Designing a minibinder for a CheX-like protein

The target is a chemotaxis phosphatase CheX-like domain-containing protein from Actinomycetota, and the sequence here may be just one domain of it. The binding site is mostly helical, with a few loop residues, and mixes greasy patches with acidic side chains.

Target sequence: MSVEVDVDENDLAEMVEQVWESYLDPEGVSPLMQTYDENQPSEVHSSVSITGSWTGHIVYASSRAAAQRAAAAFLAMELDEVSEEDISDTLGELANIVGGNVKAMLPPGSQLSLPQVVLAPESSARYPNTERISGVYGLWEGEPVSISMWQSSTDTKEEGA

The binder has 83 residues and meets the site with two helices.

Starting binder: DIFEDFLENFASQFAFLERARERALEEAKKGGSPEDREKYRRRAERLREMIERMADSFRNFMPRFLRRRRRRRRRRRFRRRRR

Every structure and binding verdict here comes from computation, not measurement. Each variant changes a few binder residues and is compared with the baseline, the best design so far.

Q: In the binder's first helix, Ile2 grazes target Ala104; in its second, Ser57 hydrogen-bonds to target Ser22. Is Ile2Val + Ser57Val a tighter or a looser binder?

A: Looser, by prediction, so the baseline stays. Val2 still grazes Ala104, while Val57 has no steady partner. Further along, binder Phe65 leaves target Met15 and binder Arg69 loses its bond to the target Met105 backbone. These losses may add up, but neither change can be singled out.

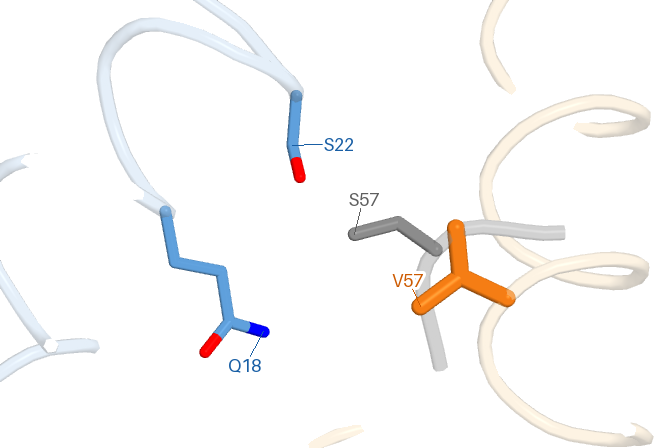
Ser57Val near target Gln18 and Ser22, with the old side chain gray, the new one orange and target residues blue. Only one of the repeated predictions is pictured each time, with dashes for its possible hydrogen bonds; only those that persist from model to model count as bonds in the text.

Q: Binder Phe16 lies against target Phe74, Leu75, Asp89 and Glu93, Arg46 bonds to the target Ala76 backbone, and Met54 touches target Tyr23. Is Phe16Asn + Arg46Tyr + Met54Tyr a risk to binding or a help?

A: Binding is predicted to worsen greatly, and the binder can no longer be placed with confidence. Swapping a large ring for small, polar asparagine beside a greasy patch is a plausible cause, though either tyrosine could contribute.

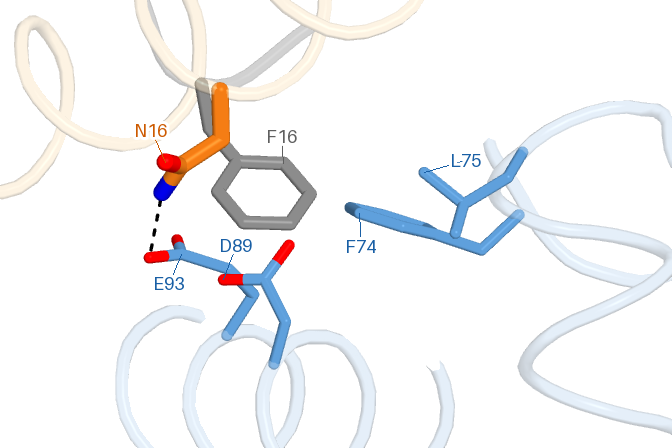
Phe16Asn with target Phe74, Leu75, Asp89 and Glu93.

Q: Binder Met50 rests on target Tyr23 and Phe74, Met54 touches Tyr23, and Arg68 forms a salt bridge with target Glu14. In short, what should Met50Lys + Met54Ala + Arg68Lys do?

A: It is expected to enhance binding, and becomes the baseline. Lys50 still lies against Phe74 and adds hydrogen bonds to the target backbone at Tyr23 and Ala73. Ala54 and Lys68 keep their predecessors' partners. Lysine probably suits this spot because its carbon chain packs like methionine while its tip reaches backbone oxygens.

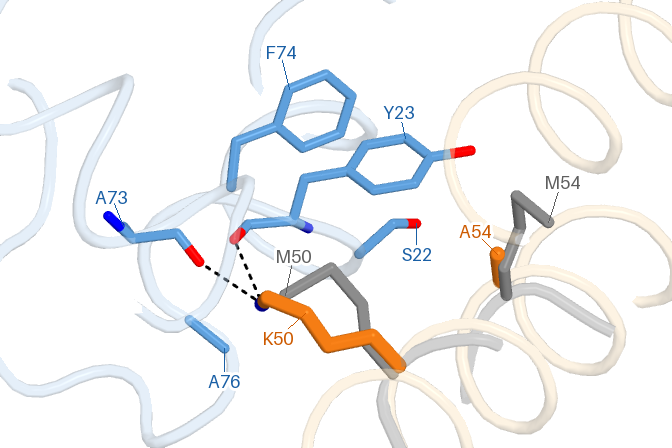
Met50Lys and Met54Ala with target Ser22, Tyr23, Ala73, Phe74 and Ala76.

Q: Binder Asp5 sits against target Ala104, while Arg72 touches target Asn10 and pairs with Asp11. Does Asp5Gly + Arg72His hold the target more firmly or less?

A: More firmly, in the model, and both changes carry forward. Gly5 only brushes Ala104, and His72 hydrogen-bonds to target Asp8. Removing a negative charge near an acidic target may help, but the contacts offer no clear explanation.

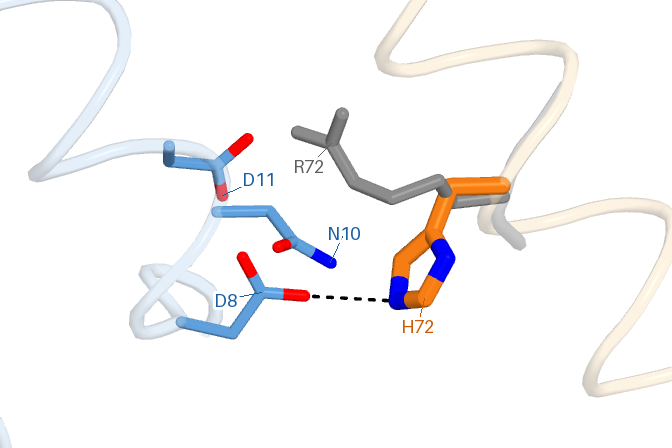
Arg72His with target Asp8, Asn10 and Asp11.

Q: Binder Gly5 brushes target Ala104, Gln13 hydrogen-bonds to target Tyr23 and touches Ile97, and Arg43 lies on target Ala76 and Met77 while pairing with Glu81. With Gly5Met + Gln13Met + Arg43Ile, does binding go up, down or stay flat?

A: Sharply down, the prediction says. The binder shifts, Met13 loses the Tyr23 hydrogen bond, and Ile43 cannot form a salt bridge. Met5 settles onto target Gly100, Asn101 and Ala104, while binder Phe6 leaves the latter two, suggesting that bulk at position 5 displaces its neighbor.

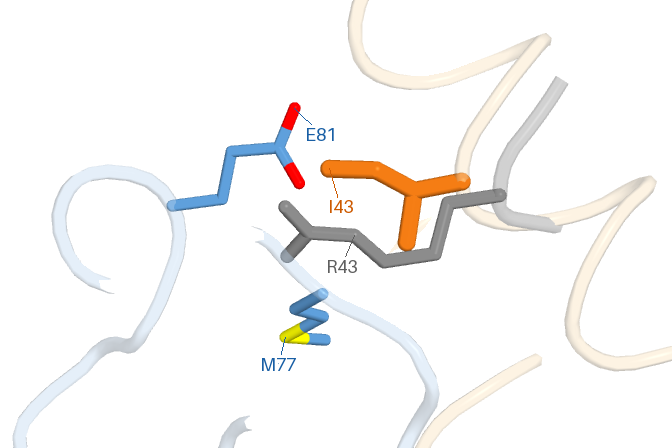
Arg43Ile with target Met77 and Glu81, the old binder overlaid on the new pose.

Q: Binder Gly5 has only its light touch on target Ala104, and Leu17 nestles against target Tyr23 and Phe74. Would you keep Gly5Phe + Leu17Phe or drop it?

A: Drop it; predicted binding suffers badly. Phe17 keeps the same partners, and Phe5 reaches target Lys103 and Ala104. Binder Phe6 again loses target Asn101 and Ala104, which fits the idea that position 5 is best left small.

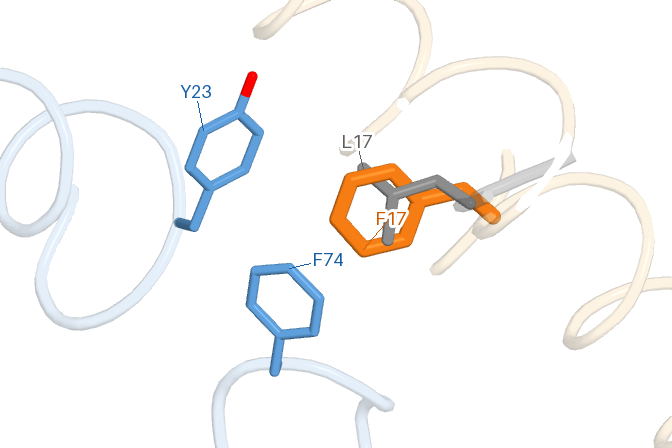
Leu17Phe with target Tyr23 and Phe74.

Q: Binder Phe6 covers target Asn101, Ala104 and Met105, Ser12 skims target Glu93, and Arg46 bonds to the target Ala76 backbone. Is Phe6Trp + Ser12Thr + Arg46Glu tighter or looser than the baseline?

A: Much looser, as modelled. Trp6 retains only Ala104, Thr12 has no lasting contact, and Glu46 touches Ala76 without the bond. Binder Asn9 also loses its hydrogen bonds to target Ile97 and Asn101, so the larger ring may be unseating the first helix.

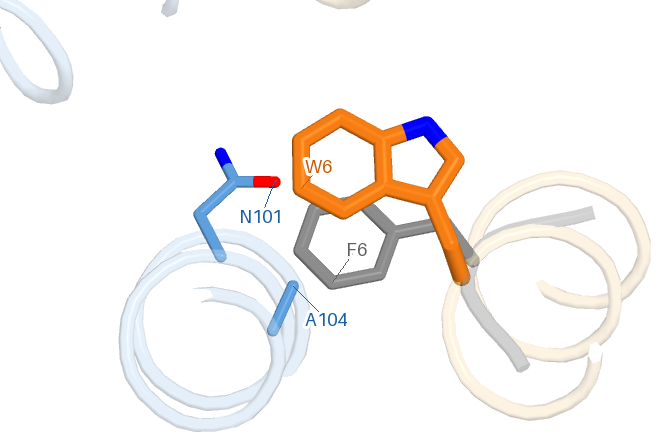
Phe6Trp with target Asn101 and Ala104, the old binder overlaid on the new pose.

Q: Binder Asn9 sits over target Gly100, hydrogen-bonding to Asn101 and the Ile97 backbone. Binder Arg69 pairs with target Asp6 and Asp11 and touches Met105. Should Asn9Leu + Arg69Gln worry us or reassure us?

A: Binding is predicted to fall steeply, so the baseline stands. Leu9 occupies the same spot, but its side chain cannot hydrogen-bond. Gln69 bonds to the target Ala104 backbone but gives up the salt bridges. Both positions probably need their original polar chemistry.

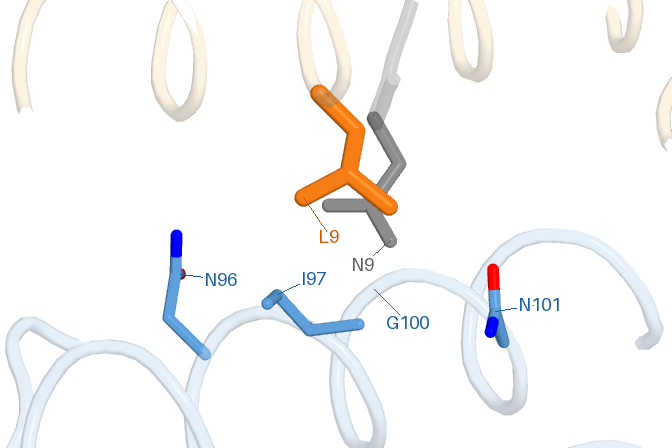
Asn9Leu with target Asn96, Ile97, Gly100 and Asn101.

Q: Binder Ala20 skims target Leu75, Phe65 spans target Asp11, Glu14, Met15 and Met105, and Arg73 pairs with target Asp6. Briefly, what is the effect of Ala20Asp + Phe65Leu + Arg73Gln?

A: It is expected to diminish binding greatly. Leu65 misses Met15, Gln73 loses the salt bridge, and Asp20 puts a charge near greasy Leu75. Any of these could be costly.

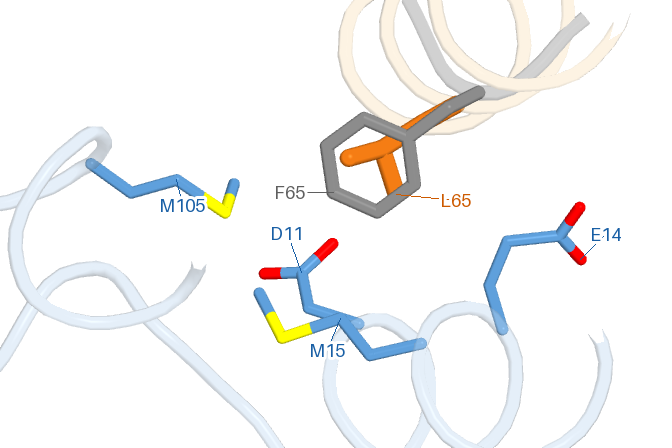
Phe65Leu with target Asp11, Glu14, Met15 and Met105.

Q: Binder Phe6 rests on target Asn101, Ala104 and Met105, and His72 hydrogen-bonds to target Asp8. Does Phe6Tyr + His72Ala leave the target bound more firmly or less?

A: Far less firmly, by prediction, so it is set aside. Tyr6 abandons those partners for a hydrogen bond to target Gln18, and Ala72 makes no steady contact. The added hydroxyl may draw the ring out of its seat.

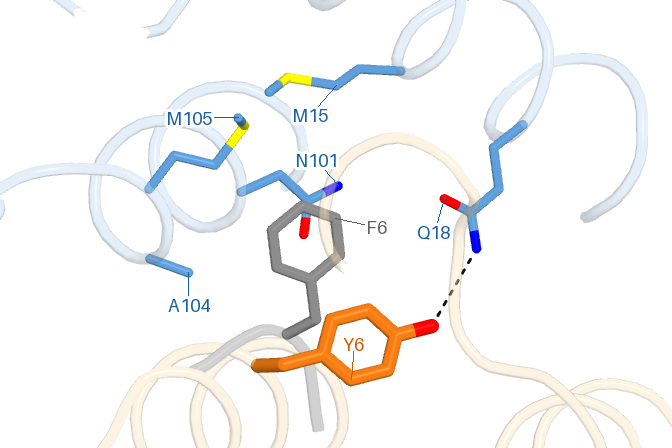
Phe6Tyr with target Met15, Gln18, Asn101, Ala104 and Met105.

Q: Binder Asp1, ahead of the first helix, grazes target Ala104. Arg43 and Arg73 form salt bridges with target Glu81 and Asp6, respectively. Up, down or flat for Asp1Trp + Arg43Trp + Arg73Tyr?

A: Down, by a wide computed margin. Trp1 finds target Leu106 and Pro108, and Trp43 lies on target Ala76 and Met77 and bonds to the Leu75 backbone. Both salt bridges vanish, however, and the new packing apparently cannot replace them.

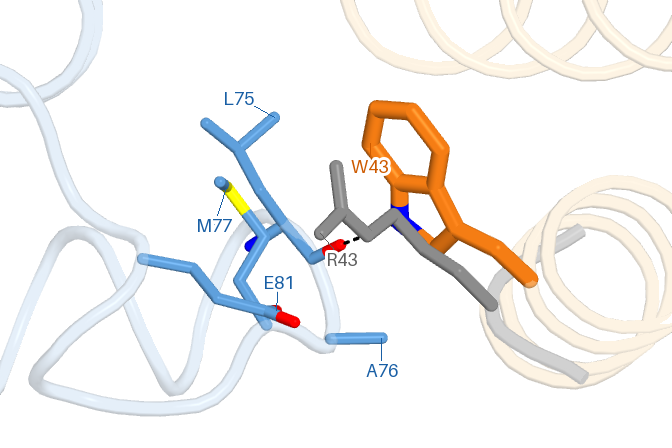
Arg43Trp with target Leu75, Ala76, Met77 and Glu81.

Q: Binder Leu47 fits against target Leu75 and Ala76, Phe58 skims target Gln18, and Arg69 pairs with target Asp6 and Asp11. Keep or drop Leu47Tyr + Phe58Ser + Arg69Ile?

A: Drop it; predicted binding is far worse, with no reliable placement of the binder. Crowding at position 47 or lost charge at 69 might be responsible, but there are no trustworthy contacts to check.

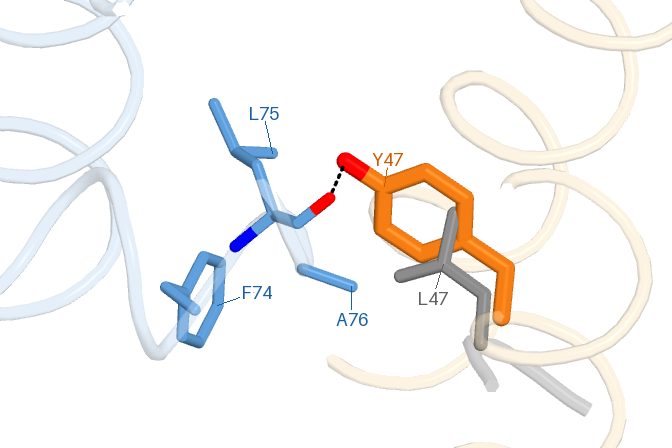
Leu47Tyr with target Phe74, Leu75 and Ala76.

Q: Binder Phe10 grazes target Tyr23, Arg53 leans on target Pro26, and Ser57 hydrogen-bonds to target Gln18 and Ser22. Tighter or looser with Phe10Leu + Arg53His + Ser57Val?

A: Tighter, the model says, making this the baseline. Leu10 remains marginal, while His53 keeps Pro26, adds target Ser22 and bonds to the Glu21 backbone. Val57 now packs against Glu21 and Ser22, and binder Phe6 gains target Met15. Ser57Val also appeared in a losing variant, so its value may depend on neighbors such as His53.

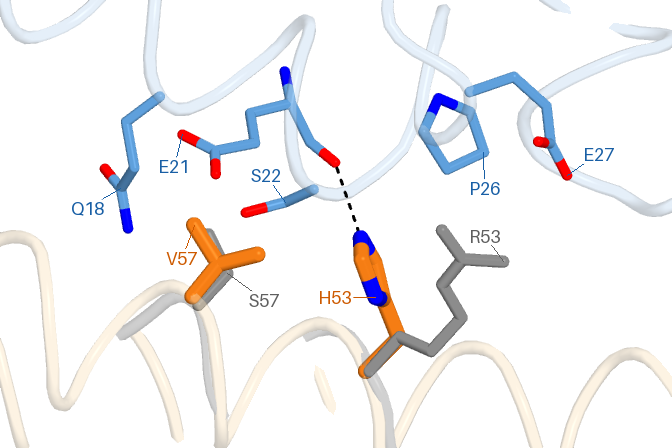
Ser57Val and Arg53His with target Gln18, Glu21, Ser22, Pro26 and Glu27.

Q: Binder Phe6 now touches target Met15, Asn101, Ala104 and Met105, Asn9 bonds to target Ile97 and Asn101, and Arg43 pairs with target Glu81. Is Phe6His + Asn9Asp + Arg43Met cause for concern or for hope?

A: Binding is predicted to worsen greatly. The binder moves, His6 keeps only Ala104, Asp9 turns to a salt bridge with target Lys103, and Met43 loses Glu81. Asparagine can donate hydrogen bonds where charged aspartate cannot, which may explain the switch at position 9.

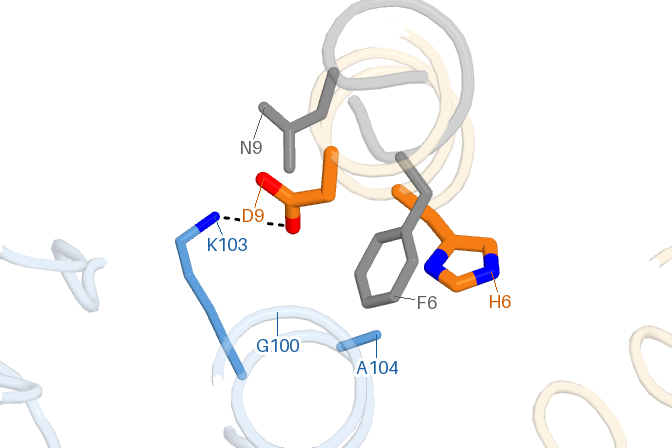
Phe6His and Asn9Asp with target Gly100, Lys103 and Ala104, the old binder overlaid on the new pose.

Q: Binder Gln13 hydrogen-bonds to target Tyr23 and touches Ile97, Ala54 also meets Tyr23, and Phe58 has no steady target partner. What does Gln13Ile + Ala54His + Phe58Tyr do?

A: It is expected to weaken binding greatly. Ile13 adds target Phe74 but loses the hydrogen bond, as Met13 did. His54 still meets Tyr23, and Tyr58 stays unengaged. Binder Phe6 loses target Met15 and Met105, so changes around Tyr23 may disturb the first helix.

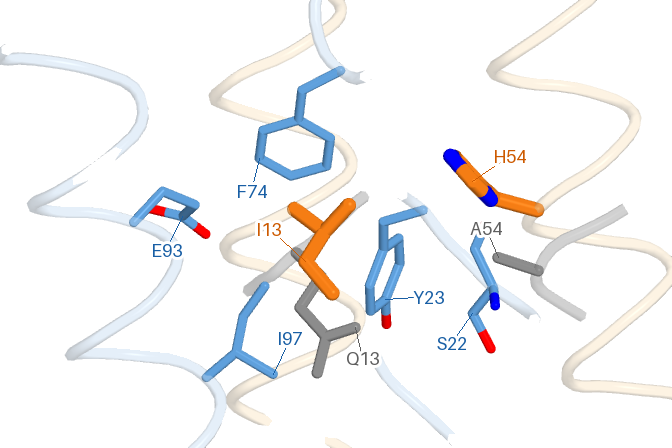
Gln13Ile and Ala54His with target Ser22, Tyr23, Phe74, Glu93 and Ile97.

Q: Binder Asp1 grazes target Ala104, Phe6 sits among target Met15, Asn101, Ala104 and Met105, and Asn9 bonds to target Ile97 and Asn101. Does Asp1Tyr + Phe6Val + Asn9Tyr grip more firmly or less?

A: Much less firmly, in the prediction. The binder shifts, Tyr1 finds no stable partner, and Val6 hardly reaches Ala104. Tyr9 bonds to the target backbone at Asn96 and Ile97 but loses Asn101. Valine is probably too small to stand in for the ring.

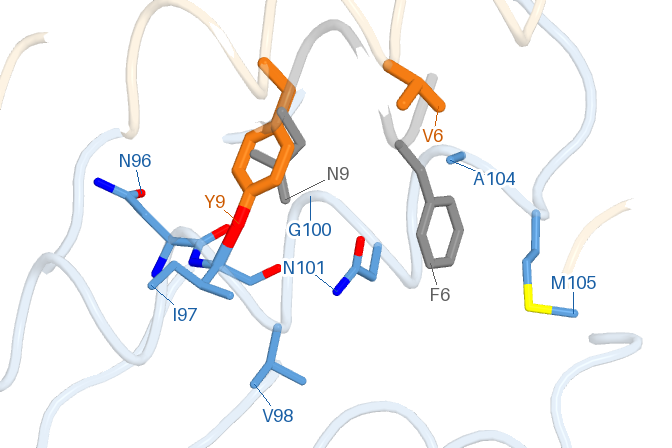
Asn9Tyr and Phe6Val with target Asn96, Ile97, Val98, Gly100, Asn101, Ala104 and Met105.

The best design overall carries Asp5Gly + Phe10Leu + Met50Lys + Arg53His + Met54Ala + Ser57Val + Arg68Lys + Arg72His. It is predicted to bind far better than the start, with a confidently modelled interface.

Final binder: DIFEGFLENLASQFAFLERARERALEEAKKGGSPEDREKYRRRAERLREKIEHAADVFRNFMPRFLRKRRRHRRRRRFRRRRR

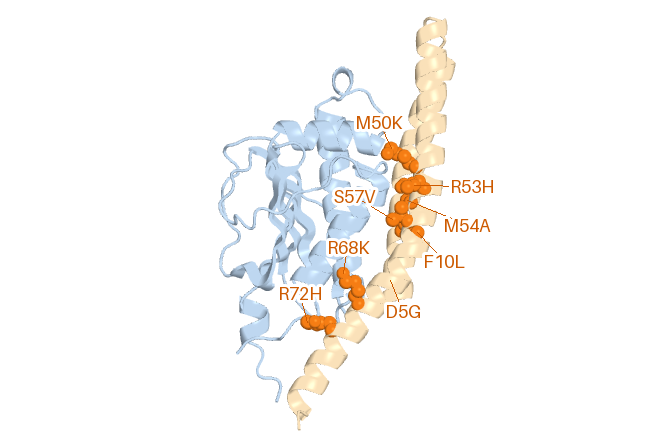
The final complex, with the target pale blue, the binder pale orange and side chains that differ from the start as orange spheres.

What does this target want? Changes always came in groups, so each preference is an inference. On the binder's first helix, the predictions favor phenylalanine at 6 against target Met15, Ala104 and Met105, with little bulk at 5. They favor hydrogen-bonding amides at 9 and 13, facing target Asn101 and Tyr23. Binder Phe16, Leu17 and Leu47 supply greasy cover around target Phe74 and Leu75.

On the second helix, the predictions favor lysine at 50 to reach the target backbone, compact His53, Ala54 and Val57 along target Glu21 to Pro26, and phenylalanine at 65 by target Met105. Positive side chains suit the acidic ends of the site: binder Lys39 and Arg43 for target Glu81, and binder Arg64, Lys68, Arg69, Arg73 and Arg76 for target Asp6, Asp11 and Glu14. The predictions argue against replacing binder Phe6 or Asn9, crowding position 5, or trading away the Tyr23 hydrogen bond or the salt bridges at 43, 69 and 73 for extra packing.